Stepwise substitutions in a minibinder against a Nocardia DUF732 protein

The target was a DUF732 domain-containing protein from Nocardia.

Target sequence: MLKYRITVAAAACAALLAGAGLAQAASPEDETLFLDTARHYSPSLLWQSDEGLLDVGYAMCEVFDSRGVSPDVLRKVIGFGTEGGFTEPETRNLMGAATRGLCPQHGDALMIAFGEMVEGR

Starting binder sequence: MITAREAYDVFFNALNLLLTPEEFLTEEEKEAARKIRPFMKREFNPFKEALEGGDEERMRELGEEALEVLA

Predicted complex (target, then binder):
Amino acid sequence: MLKYRITVAAAACAALLAGAGLAQAASPEDETLFLDTARHYSPSLLWQSDEGLLDVGYAMCEVFDSRGVSPDVLRKVIGFGTEGGFTEPETRNLMGAATRGLCPQHGDALMIAFGEMVEGR
Amino acid sequence: MITAREAYDVFFNALNLLLTPEEFLTEEEKEAARKIRPFMKREFNPFKEALEGGDEERMRELGEEALEVLA
């Protein structure tokens, strides 16, 4: 069984931001909601560190804040997640958890964009 | 009855399942995908409208239907 380190995924997402400043940290309660949701969606994430998962979640929120939530953006974020060693479902689950705990303003748009991606298949 | 949040999770998980190529799914997941795909084709747009409108009762109704399909 191979476990992946997530620092590459977080760095790749940060590079997508093109040097934009980082968003403010969420409350501890919101960070806990993110971690619990991500691990509930993908139990394989139980073995990842809290800090590593939070880095990825914040990077995803910053991409969504700066680039919006669209199928094209989601495909790029999925690519960065898999480059960092997450599976595609794990990456989508991390996005879902991030938009629940860290950047809830993007949750509806994420659901809608995934729906568009399913229809495009 | 499930909550609106739980209904959201059911639809989210269904979309994640349908976005995963079949070769990466377990046999159990393939069966779930086969069952839920026609339901999602019919009912995702109603769910989207409920979500955008904040219609939590409608979200809960659709989530319950999805769970019945998956059962």

All structures and binding effects were computed, and none was measured.

The first step, N16Y+L51N, came out far behind the starting design in the prediction. Binder N16, in helix 1, had hydrogen-bonded to target R92, N93 and the P89 backbone, while L51, in helix 2, had rested against target D108 and M111. The variant could not be placed reliably. A bulky tyrosine may have disrupted the polar network, and asparagine offered less nonpolar surface than leucine, but the effects could not be separated.

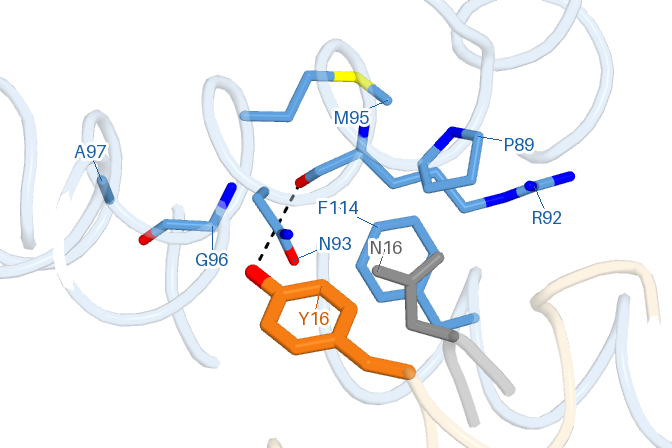
Binder N16Y is shown near target P89, R92 and N93, with the old side chain gray, the new one orange and target residues blue. Throughout, dashed lines are the polar contacts of just the one model drawn; only those that persist from model to model count as bonds in the text.

In the second step, F12N+L15M was predicted to bind far more weakly than the start. Both residues lay in helix 1, where F12 had contacted target Y41, N93, G96 and F114, and L15 had covered target M111, F114, G115 and V118. No dependable complex emerged. Replacing a large ring with a small amide plausibly removed important packing, although the methionine may have contributed.

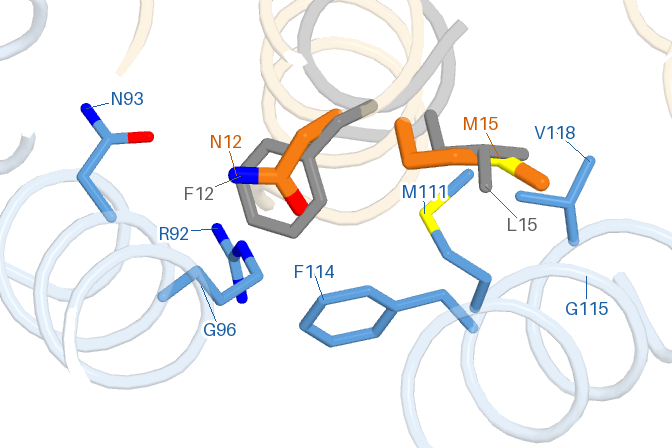
Binder F12N+L15M is shown with target G96, M111, F114 and V118.

The third step, R5P+L15F, also came out behind in the prediction. In helix 1, proline kept little of the contact between binder R5 and target R100. F15 reached the same target residues as leucine, but binder F11 and F44 lost target M111, and F44 picked up I112. The larger ring may have displaced its neighbours, or proline may have strained the helix.

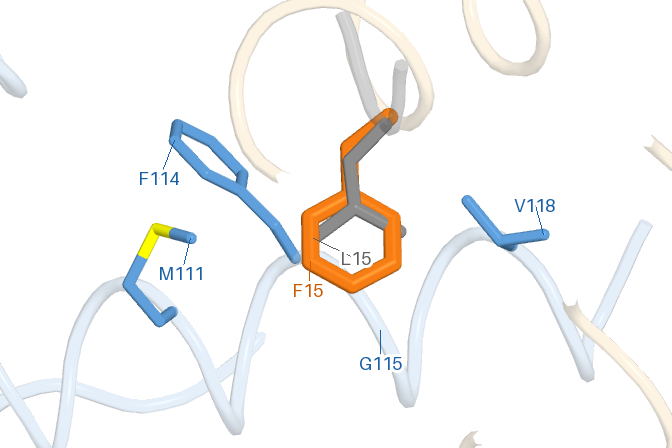
Binder L15F is shown against target M111, F114, G115 and V118.

F12N+L19F, the fourth step, was expected to hurt binding greatly, leaving the start as the current lead. Binder L19, at the end of helix 1, had lain against target R92, F114, M117 and V118. With the variant's position uncertain, new contacts could not be assigned. The recurrence of F12N suggested that the ring mattered, without isolating its effect.

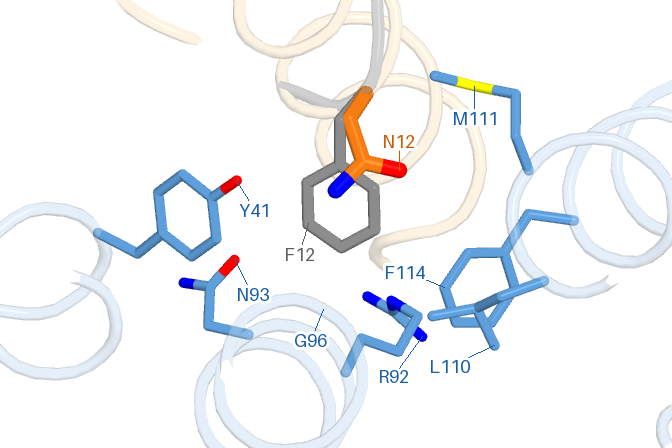
Binder F12N is overlaid on the earlier design's pose, near target Y41, G96 and F114.

The fifth step, R5Q+R58K, was predicted to bind more tightly and became the current lead. Binder R5 had held a positive charge close to target R100, and neutral glutamine preserved the contact while presumably relieving the repulsion. Binder position 58, in helix 3, made no lasting target contact with either side chain, so R5Q was the likelier contributor.

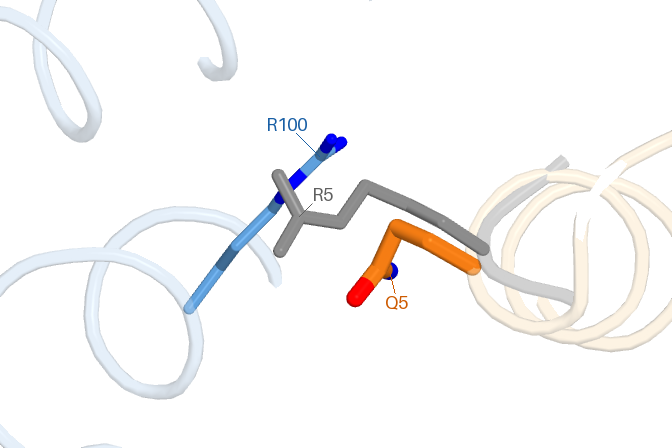
Binder R5Q is shown beside target R100.

Added in the sixth step, N13Q+T20S came out ahead in the prediction and was carried forward. Binder N13, in helix 1, had only grazed target Y41, whereas the longer glutamine formed a hydrogen bond to target N93. In the following loop, serine kept threonine's hydrogen bond to target R92 but gave up its packing against P89, and binder L15 lost target M111. The added bond may have outweighed these losses.

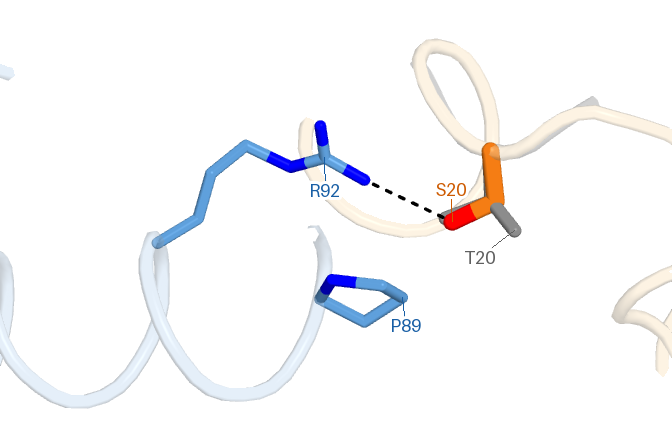
Binder T20S is shown with target P89 and R92.

The seventh step, L18I+K41Y, left predicted binding essentially unchanged and was not kept. In helix 1, isoleucine touched target V118 as leucine had, and its backbone gained a hydrogen bond to target R121 without evident benefit. Binder position 41, in helix 2, had no persistent target contact before or after.

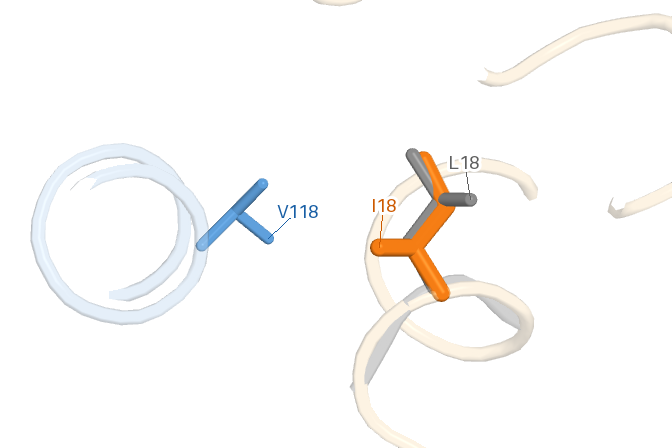
Binder L18I is shown next to target V118.

The prediction for the eighth step, F12N+Q13Y, fell far behind the current lead. In that lead, binder F12 sat among target R92, G96, L110, M111 and F114, and binder Q13 bonded to target N93. The variant had no well-defined binding mode, plausibly because both the ring and the neighbouring amide had been replaced.

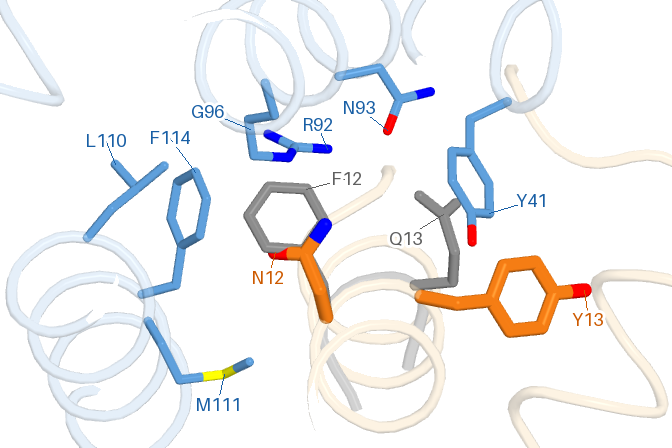
Binder F12N+Q13Y is shown with target R92, N93, G96 and F114.

In the ninth step, L19V+K48R was predicted to bind more weakly and was set aside. The shorter valine lost target M117, although it gained contact with R121, and binder N16 lost its packing and hydrogen bond to target P89 while gaining F114. In helix 2, arginine lay against target I112 just as lysine had. The changes pointed tentatively to a need for leucine's reach at position 19.

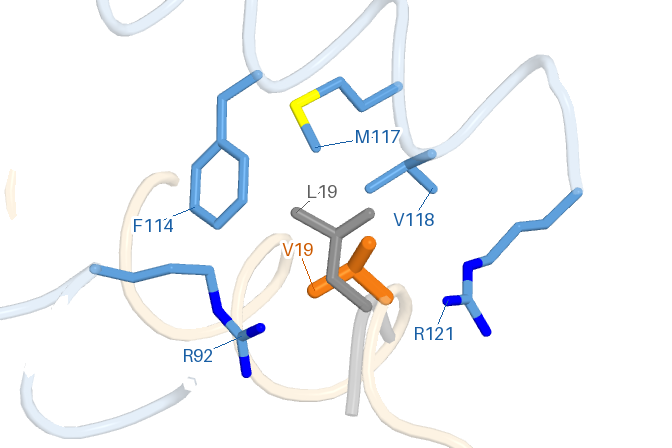
Binder L19V is shown among target R92, F114, M117, V118 and R121.

P21G+E52Q, the tenth step, was expected to help and joined the current lead. Binder loop position 21 did not steadily engage the target in either form, and Q52, in helix 2, retained glutamate's contact with target I112. Binder F24, however, now settled against target T87 and P89. Glycine may have let the loop rearrange, or removing a negative charge may have helped; neither substitution was tested alone.

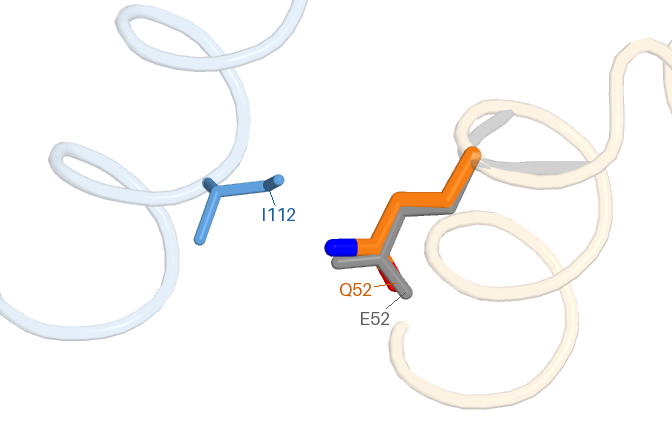
Binder E52Q is shown against target I112.

The eleventh step, F24E+K48R, came out about level in the prediction and was not adopted. In the loop, glutamate kept contact with target P89, lost T87 and approached the like-charged E88. Binder R48 again touched target I112. The contacts did not explain the lack of a penalty, but the result suggested that the F24 ring was dispensable and that valine had been the larger liability in the ninth step.

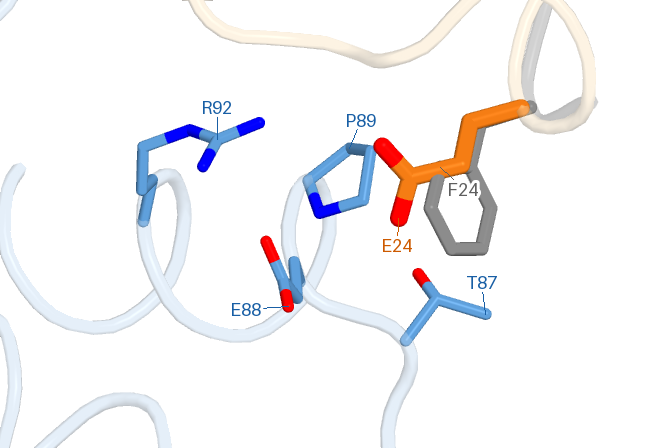
Binder F24E is shown with target T87, E88 and P89.

Much weaker binding was predicted for the twelfth step, D9P+L51E. Binder D9, in helix 1, had formed a salt bridge with target R100 and a hydrogen bond to target Y41, and proline kept only the packing against Y41. Glutamate at binder position 51 lost leucine's packing against target D108 and M111 and put a negative charge beside D108. Either change could have been costly.

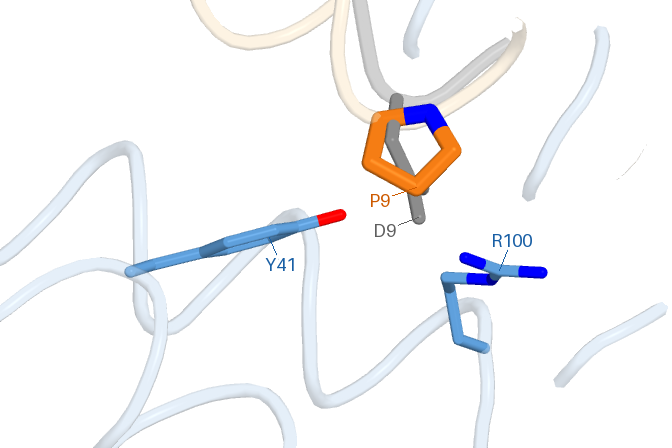
Binder D9P is shown near target Y41 and R100.

The thirteenth step, Y8F+F12D, came out far behind in the prediction. Binder Y8, in helix 1, had touched target G107 and M111 and hydrogen-bonded to the G107 backbone. In the variant the binder shifted, neither new residue held a stable contact, and binder N16 and L19 lost hydrogen bonds to target P89 and R121, respectively. A carboxylate probably suited the largely nonpolar F12 site poorly, though the missing tyrosine hydroxyl may also have mattered.

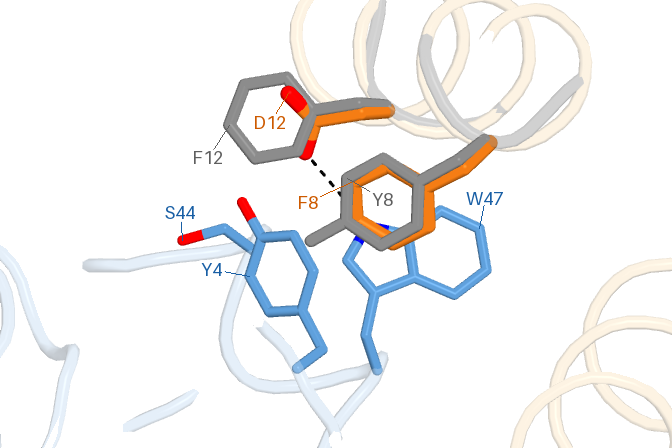
Binder Y8F+F12D is shown with the old binder overlaid on the new pose, near target Y4, S44 and W47.

D9P+F44Y, the fourteenth step, was expected to hurt severely. Proline touched target Y41 and R100 but again made neither the hydrogen bond nor the salt bridge. In helix 2, tyrosine stayed against target G115 and exchanged packing on M111 for a hydrogen bond to its backbone. The two proline variants together suggested a need for aspartate's polar contacts or a regular helix, although neither isolated D9P.

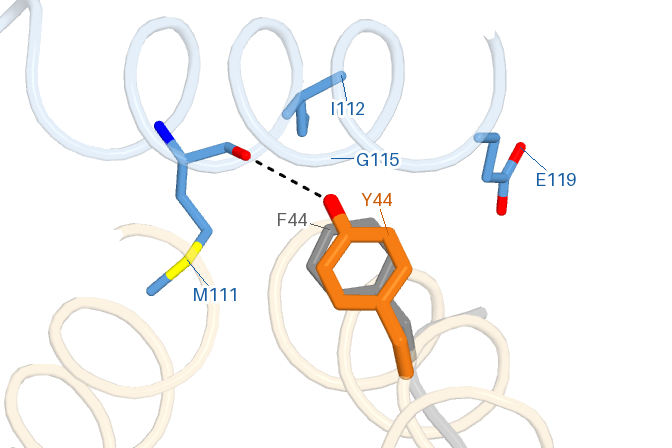
Binder F44Y is shown with target M111, I112 and G115.

The fifteenth step, F12Y+N45Y, made no appreciable difference to predicted binding, and the current lead was retained. Binder Y12 preserved the ring's contacts with target R92, G96, L110 and F114, added M111, and hydrogen-bonded to the R92 and G96 backbones. In helix 2, N45Y removed a marginal contact with target E119. Position 12 thus appeared to accept either aromatic ring, with no clear gain from the hydroxyl.

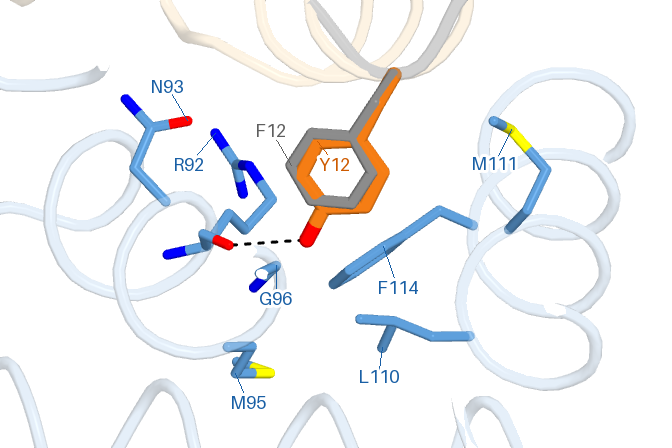
Binder F12Y is shown among target R92, G96, L110 and F114.

In the sixteenth step, L15D+L18K came out behind in the prediction. Aspartate kept contact with target V118 but lost F114 and G115, while lysine still reached V118. Binder N16 also lost its packing against target P89, and binder L19 its backbone bond to target R121. Charged side chains, particularly the short aspartate, were probably a poor match for this nonpolar surface.

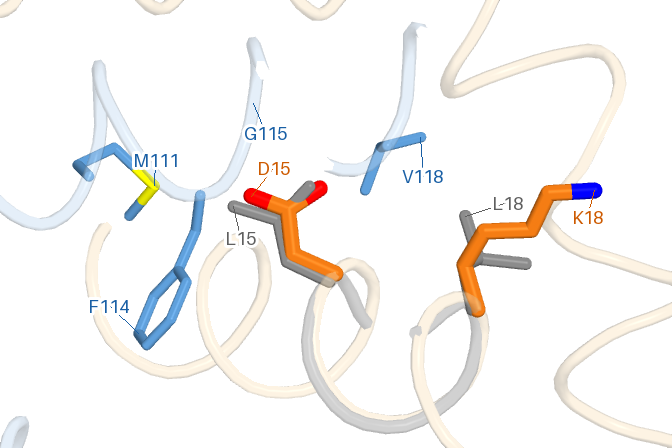
Binder L15D+L18K is shown against target F114, G115 and V118.

The best design overall was that of the tenth step, which carried R5Q+N13Q+T20S+P21G+E52Q+R58K. It was predicted to bind far more tightly than the start, with a confidently modelled interface.

Final binder sequence: MITAQEAYDVFFQALNLLLSGEEFLTEEEKEAARKIRPFMKREFNPFKEALQGGDEEKMRELGEEALEVLA

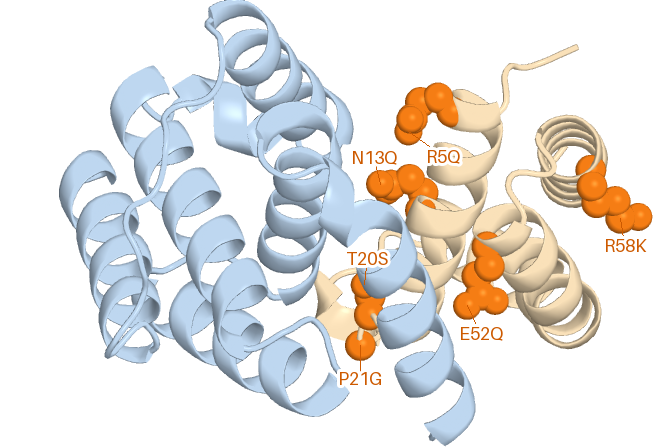
The final complex is shown with the target pale blue, the binder pale orange and side chains that differ from the start as orange spheres.

Taken together, the predictions favored a nonpolar binder face against the target helix bearing M111, F114 and V118, although paired substitutions left each positional preference an inference. Helix 1 carried most of the interface, with an aromatic ring at position 12 and leucines at 15 and 19. Binder F11, together with F44, F47 and L51 from helix 2, covered target M111. Around this core, the favored polar pairings were binder Y8 with target G107, D9 with target Y41 and R100, Q13 with target N93, and N16 with target P89, R92 and N93. Glutamine at binder positions 5 and 52, serine at 20 and glycine at 21 accompanied predicted gains.

The predictions argued against small polar or charged residues at binder position 12, aspartate or a bulky ring at 15, tyrosine at 16, replacement of leucine at 19 or 51, and proline in helix 1. They also favored keeping like charges away from target R100 and D108.